# Side-chain changes in a nanobody against a SpoVT-AbrB domain-containing protein

The target was a bacterial SpoVT-AbrB domain-containing protein.

Target sequence: MPQMTKGGKYIFGWSKIKKDGKLSLPTMVIKEYKLEKEKYIYIVSGSKQTGGFCVMPESLLSDSKLNSILVRNKCLAERSLKEGELILYKGRMYGWLSLNGTNVNIPQSLMDSLGVNIGDKLLAIRSSNIAFTMGFRGSLIDKANNFTGKIETF

Starting nanobody, numbered sequentially rather than by an antibody scheme: QVQLQESGGGLVQAGGSLRLSCTTSGFTSGDYVNSWFRQAPGEEREFVGAIPTYRNLTDYADSVKGRFTISRDNAKNTFYLQMNSLKTEDTAVYYCAKRKLRPDPDTDPVPDYWGQGTQVTVSS

The predicted pose of the binder on its target:
Amino acid sequence: MPQMTKGGKYIFGWSKIKKDGKLSLPTMVIKEYKLEKEKYIYIVSGSKQTGGFCVMPESLLSDSKLNSILVRNKCLAERSLKEGELILYKGRMYGWLSLNGTNVNIPQSLMDSLGVNIGDKLLAIRSSNIAFTMGFRGSLIDKANNFTGKIETF
Amino acid sequence: QVQLQESGGGLVQAGGSLRLSCTTSGFTSGDYVNSWFRQAPGEEREFVGAIPTYRNLTDYADSVKGRFTISRDNAKNTFYLQMNSLKTEDTAVYYCAKRKLRPDPDTDPVPDYWGQGTQVTVSS
């Protein structure tokens, strides 16, 4: 159920954090970002105050101008970091997660650092042609919670 | 009103050590990335190192890695730059800076707030 917000942001739907940190991505996210064949995603972590993270599929990241993130950080490119572990690079916190079909599992350490729990909902929002956001707190999240129509939850 | 104030700059001989402090005030609650930059005469300001307010992860410019250490004390609203094995090429005005954490990967991570700078001079 994609829709434009008043600020022009495209919303793909909610994803609820399920048992063991399982997060099912909205079907329109899977299609738009071509996630059907991806085994891994890269993330830019938010903070405990914001609770969200930005997602960049491996193939889209590597084909973009942002490929320098992987070139300069072999621990991300080779995934020698533990899944969900973060590094600081140029003022941003980066990590990786496995993608299994339409699902990611958010490790407990990442949930703790974001201040999110099982049962919480993250809003899937278009950010760019290579990135989408799984948002937890903010004005757009408040608008989505108060939206009188229906936003699908996955 | 937000403020950042550097202290601890001065004159030091090559091979020596110096510790800079950045005391901050007036910041809203939230998570930030604390950073140090430096600028030598006639050069652009360059990144030195960074540490977030809520995690013990650090990032350093290659030119200072192994010699400089950034740390923080959130209870005192202060973060530090320990500079060891100083070289004459470390001579610069050092600035502390803070950036509010944002997960947008597409923009340059330019600090939102800057201190006034403190001079560090390394003599041979």

Structures and outcomes alike were computed rather than measured, with each effect judged by comparing predicted interfaces.

## 1. D31I

With D31I, in CDR1, the modelled interface deteriorated relative to the starting design, which remained the parent. Asp31 had packed against target Ser47 and hydrogen-bonded to Ser47 and Gln49. The variant could not be placed reliably, but isoleucine's inability to form side-chain hydrogen bonds was a plausible cause.

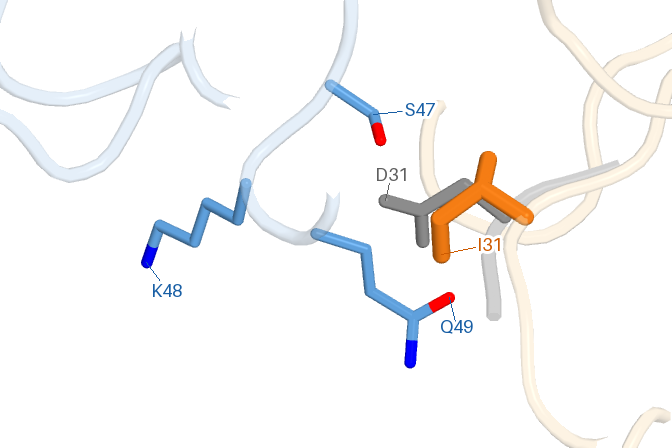
D31I beside target Ser47, Lys48 and Gln49, with the old side chain in gray, the new one in orange and target residues in blue. Throughout, dashed lines are the polar contacts of just the one model drawn; some don't hold up in repeat predictions, and the text doesn't count them.

## 2. D31N

The D31N variant was predicted to bind far more weakly and was dropped. Asparagine preserved the size and polarity of Asp31, yet no dependable pose emerged. The target's Ser47 loop may have needed the carboxylate's charge or its paired hydrogen-bond acceptors.

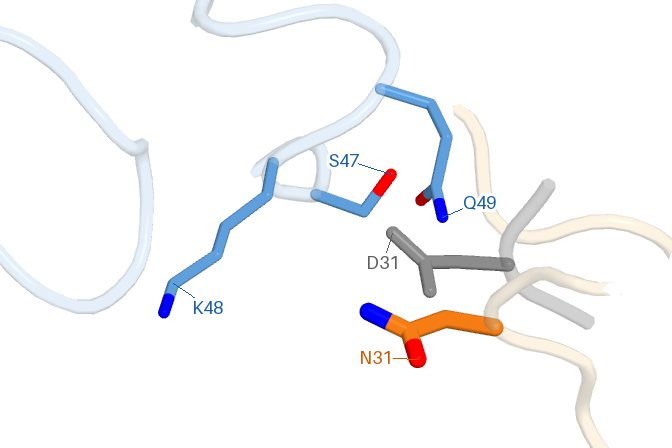
D31N beside target Ser47, Lys48 and Gln49.

## 3. D59I

D59I, in CDR2, made the modelled interface deteriorate sharply, so the parent stayed. Asp59 had rested on target Leu88 and hydrogen-bonded to the backbone of Lys90. Isoleucine might have suited Leu88 but offered no polar group, and the variant's placement was uncertain.

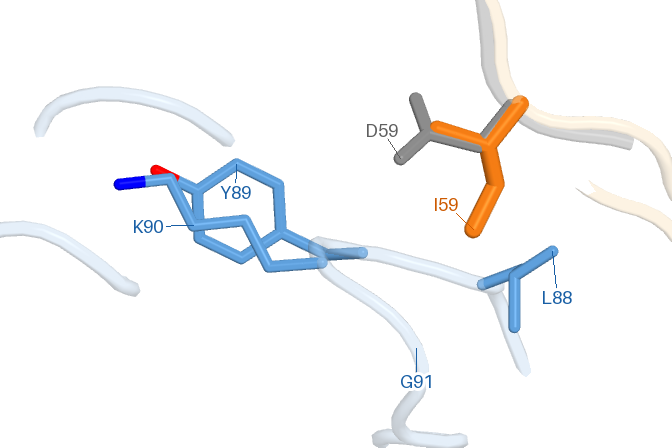
D59I laid onto the parent's pose, near target Leu88 through Gly91.

## 4. D106Q

Predicted binding was essentially unchanged by D106Q, in CDR3, and the change was not kept. Asp106 had hydrogen-bonded to target Ser128, whereas glutamine bonded to and lay against target Arg92. Trading one polar partner for another, amid small packing shifts elsewhere, apparently came out even.

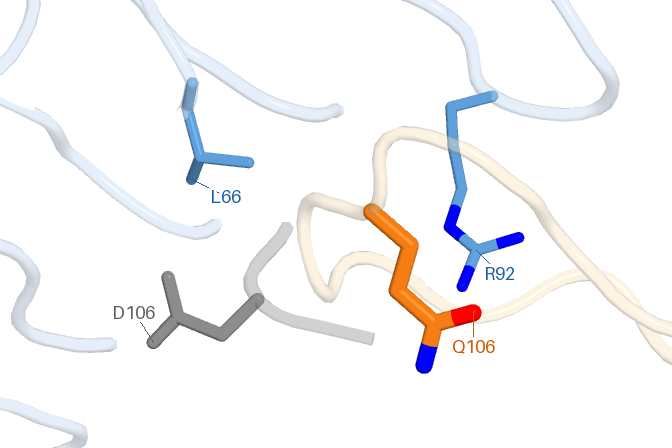
D106Q near target Leu66 and Arg92, with the parent laid onto the variant's pose.

## 5. K100N

K100N left the modelled interface about as good as before and was not adopted. Neither residue at this CDR3 position held a steady contact with the target, which probably explained why the charge was dispensable.

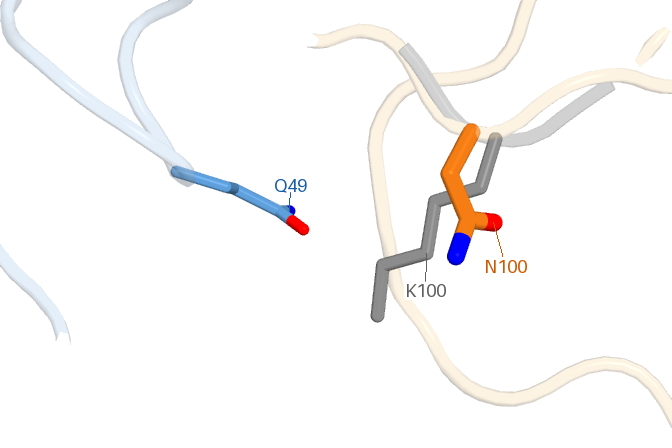
K100N shown with target Gln49.

## 6. D59F

Much weaker binding was predicted for D59F, and the parent was retained. No trustworthy pose showed where the ring went. Like isoleucine, phenylalanine could not replace the hydrogen bond from Asp59 to the target's Lys90 backbone, and it added bulk beside Leu88.

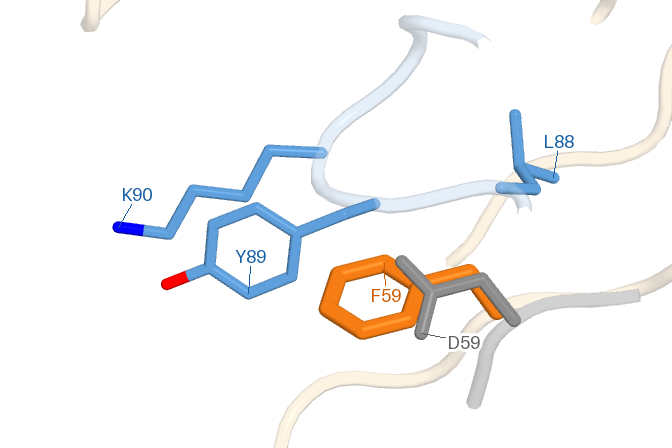
D59F near target Leu88, Tyr89 and Lys90.

## 7. L57Y

The modelled interface deteriorated greatly with L57Y, a CDR2 change that was set aside. Leu57 had nestled against a hydrophobic patch formed by target Leu86, Ile87 and Met93. Tyrosine's longer, rigid, polar-tipped side chain may have fitted poorly there, although the pose was too uncertain to confirm this.

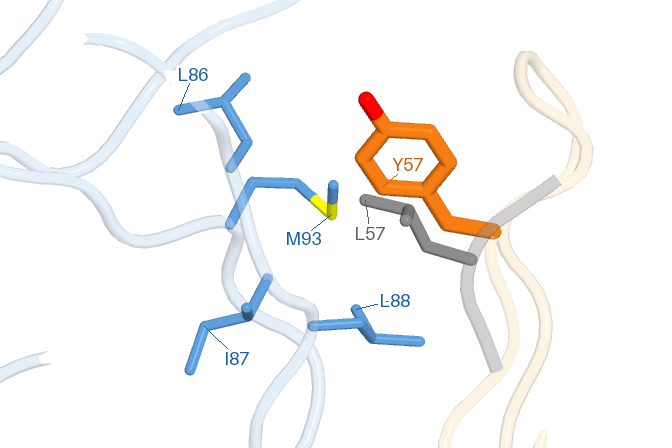
L57Y beside target Leu86, Ile87, Leu88 and Met93.

## 8. A50F

A50F, also in CDR2, was predicted to bind far more weakly and was discarded. Ala50 had only grazed target Leu88, and the variant found no convincing position on the target. A light contact need not mean spare room, and the ring may have crowded Leu88 or neighbouring binder residues.

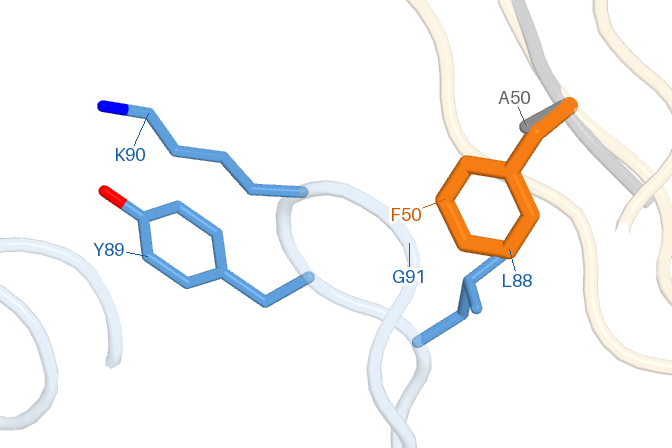
A50F laid onto the parent's pose, near target Leu88 through Gly91.

## 9. D31Y

With D31Y the modelled interface deteriorated severely, leaving the parent in place. The new contacts could not be assigned with confidence. Hydrophobic, amide and aromatic replacements had all fallen short of Asp31, suggesting that the target loop around Ser47 and Gln49 preferred a compact carboxylate.

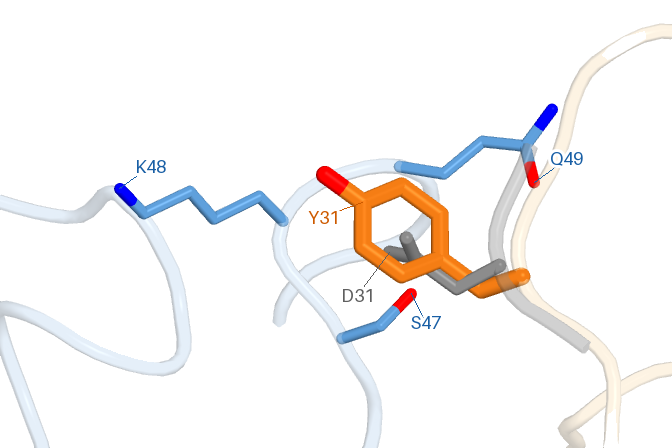
D31Y beside target Ser47, Lys48 and Gln49.

## 10. L101S

L101S, in CDR3, made little difference to predicted binding and was not carried forward. Leu101 had packed against target Gly46 and Ser47, while serine merely brushed Ser47, Thr50 and Met93. Binder Tyr54 also lost its packing against target Ser47, so these contacts seemed to contribute little.

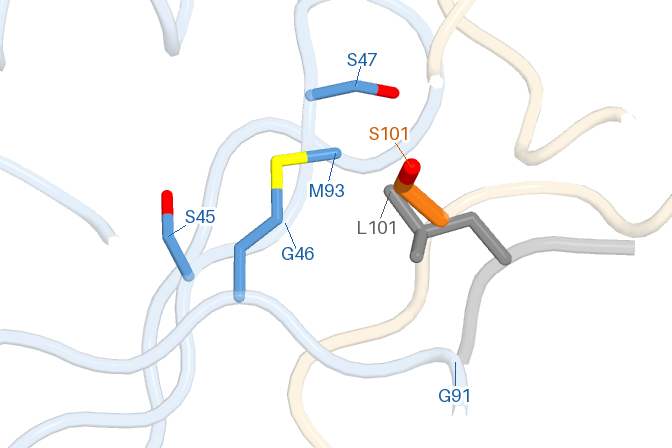
L101S among target Ser45, Gly46, Ser47, Gly91 and Met93.

## 11. T107Q

The modelled interface held roughly level under T107Q, and the parent stayed. Thr107, in CDR3, had hydrogen-bonded to target Arg92 through both backbone and side chain. Glutamine kept only the backbone bond, implying that the hydroxyl was not essential.

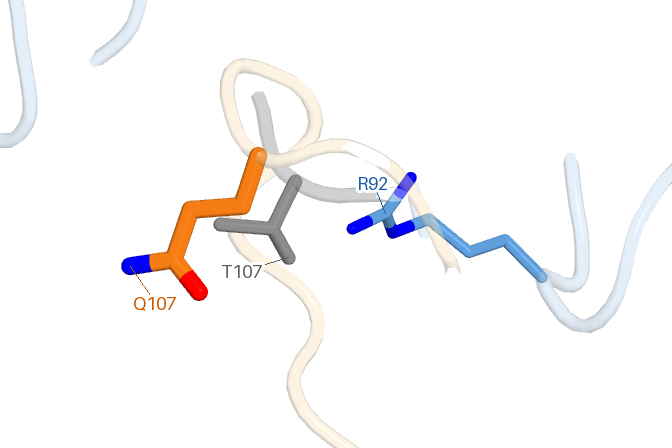
T107Q beside target Arg92.

## 12. D59W

The D59W variant was predicted to bind more weakly and was dropped. Its pose was unreliable, leaving unexplained why tryptophan cost less than isoleucine or phenylalanine. All three pointed to a preference for a small polar residue beside target Leu88 and Lys90.

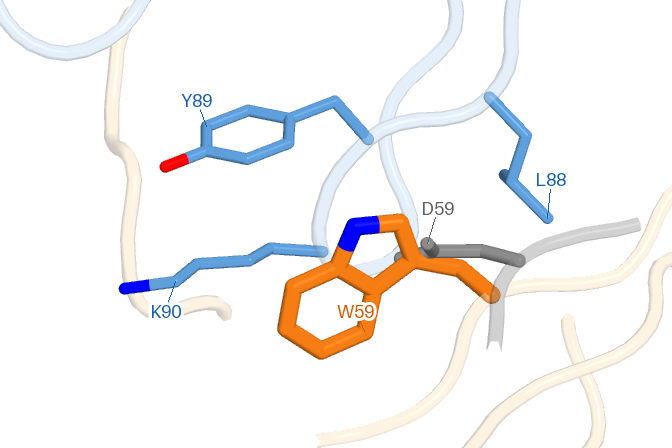
D59W near target Leu88, Tyr89 and Lys90.

## 13. P103L

With P103L, in CDR3, the modelled interface improved greatly, and this variant became the parent. Pro103 had lain against target Val44, whereas leucine reached Phe53 on a target strand. Binder Thr107 gained packing against target Leu66, while Asp31 and Pro105 lost theirs against target Ser47 and Cys54, respectively. Leucine probably filled this hydrophobic site better, and removing proline's backbone restraint may also have helped the loop settle.

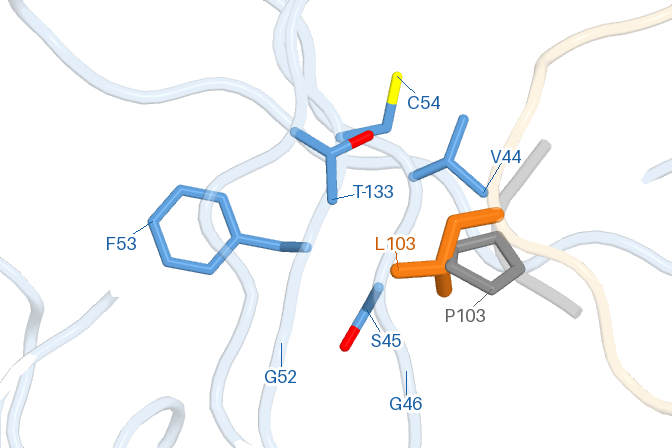
P103L among target residues including Val44, Phe53, Cys54 and Thr133.

## 14. L103W

L103W was predicted to bind far more weakly than its parent, so Leu103 was kept. Leucine had packed against target Phe53, while tryptophan also pressed on Val44, Ser45, Gly46, Thr50, Gly52, Cys54 and Thr133. Binder Pro105 and Thr107 gained contacts, but Asp31 lost a backbone hydrogen bond to target Gln49, and Leu101 its packing against target Gly46. The indole probably overfilled the site and disturbed the adjoining loop: broader contact did not mean better fit.

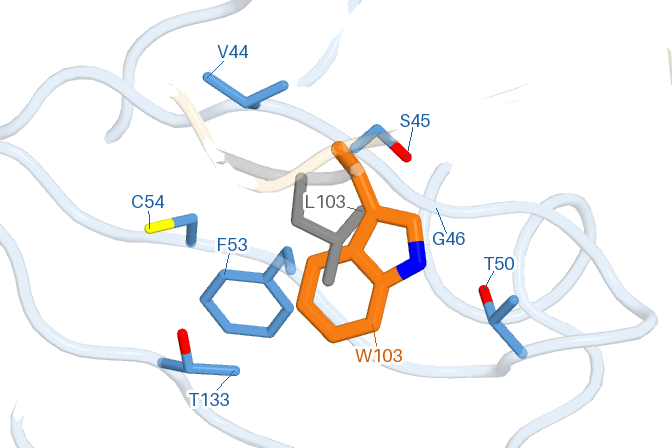
L103W among target residues including Val44, Gly46, Thr50, Phe53 and Thr133.

## 15. D106H

Tighter binding was predicted for D106H, which joined P103L in the parent. In this background, Asp106 had only skimmed target Leu66, Arg92 and Tyr94. Histidine packed against target Leu66, Ser128 and Ile130 and hydrogen-bonded to Ser128, so its polar ring appeared to suit this mixed surface. Binder Leu103 also gained contact with target Val44, and Thr107 exchanged its packing against target Leu66 for hydrogen bonds to Arg92. Glutamine, tested in an earlier parent, had engaged Arg92 instead, without benefit.

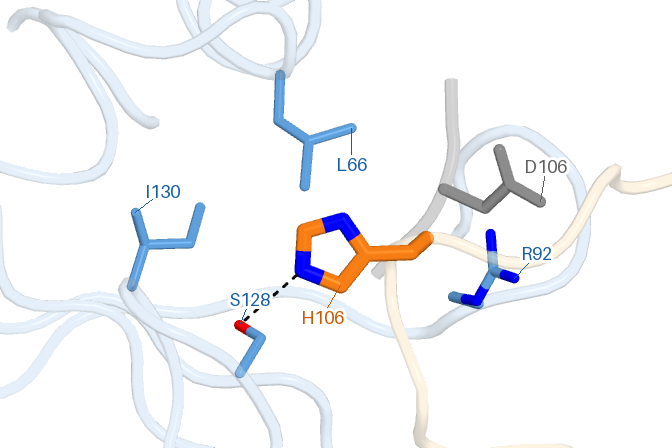
D106H near target Leu66, Arg92, Ser128 and Ile130.

## 16. R55P

R55P, in CDR2, improved the modelled interface and was kept. Arg55 had touched target Met93 and Ser113 and hydrogen-bonded to the latter; proline retained only the Met93 contact. These local contacts did not explain the gain. However, binder Asp31 traded its hydrogen bond to the side chain of target Ser47 for bonds to the backbone of Ser47, Gln49 and Thr50. Proline may have stiffened CDR2 and let neighbouring CDR1 sit better.

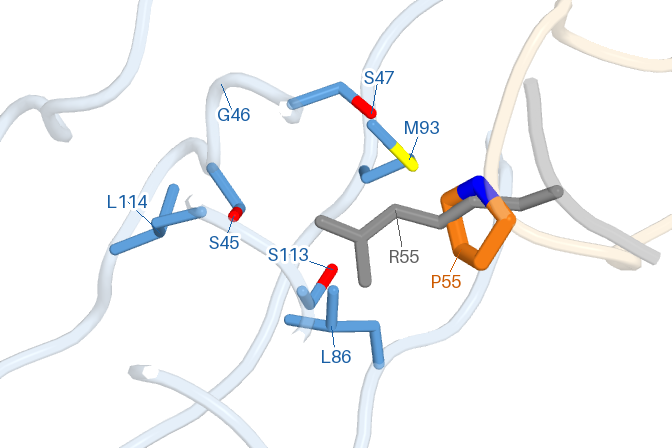
R55P with target residues including Ser47, Leu86, Met93 and Ser113.

## What the predictions favored

The best design was R55P+P103L+D106H, which had a confidently modelled interface and was predicted to bind far more tightly than the start.

Final sequence: QVQLQESGGGLVQAGGSLRLSCTTSGFTSGDYVNSWFRQAPGEEREFVGAIPTYPNLTDYADSVKGRFTISRDNAKNTFYLQMNSLKTEDTAVYYCAKRKLRLDPHTDPVPDYWGQGTQVTVSS

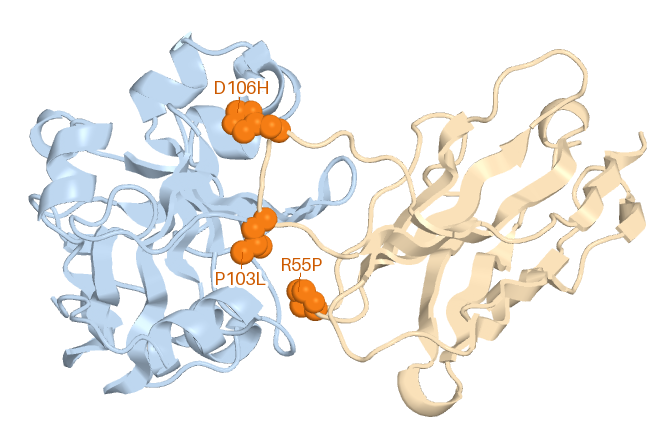
The whole final complex, with the target in pale blue, the binder in pale orange and the side chains changed by R55P+P103L+D106H as orange spheres.

In CDR1, the predictions favored aspartate at position 31, hydrogen-bonding to the target loop from Ser47 to Thr50. In CDR2, they favored proline at 55 and leucine at 57 against the hydrophobic surface around target Met93, with alanine at 50 and aspartate at 59 near target Leu88.

In CDR3, they favored a medium-sized aliphatic residue at 103 against target Val44 and Phe53, and histidine at 106 to combine packing with a hydrogen bond to target Ser128. The backbones of binder Asp104 and Thr107 held target Arg92, while positions 100, 101 and 107 each tolerated the one replacement tried.

The predictions argued against removing the carboxylate at 31, putting large hydrophobic residues at 59, and introducing bulky aromatic rings at 50, 57 or 103.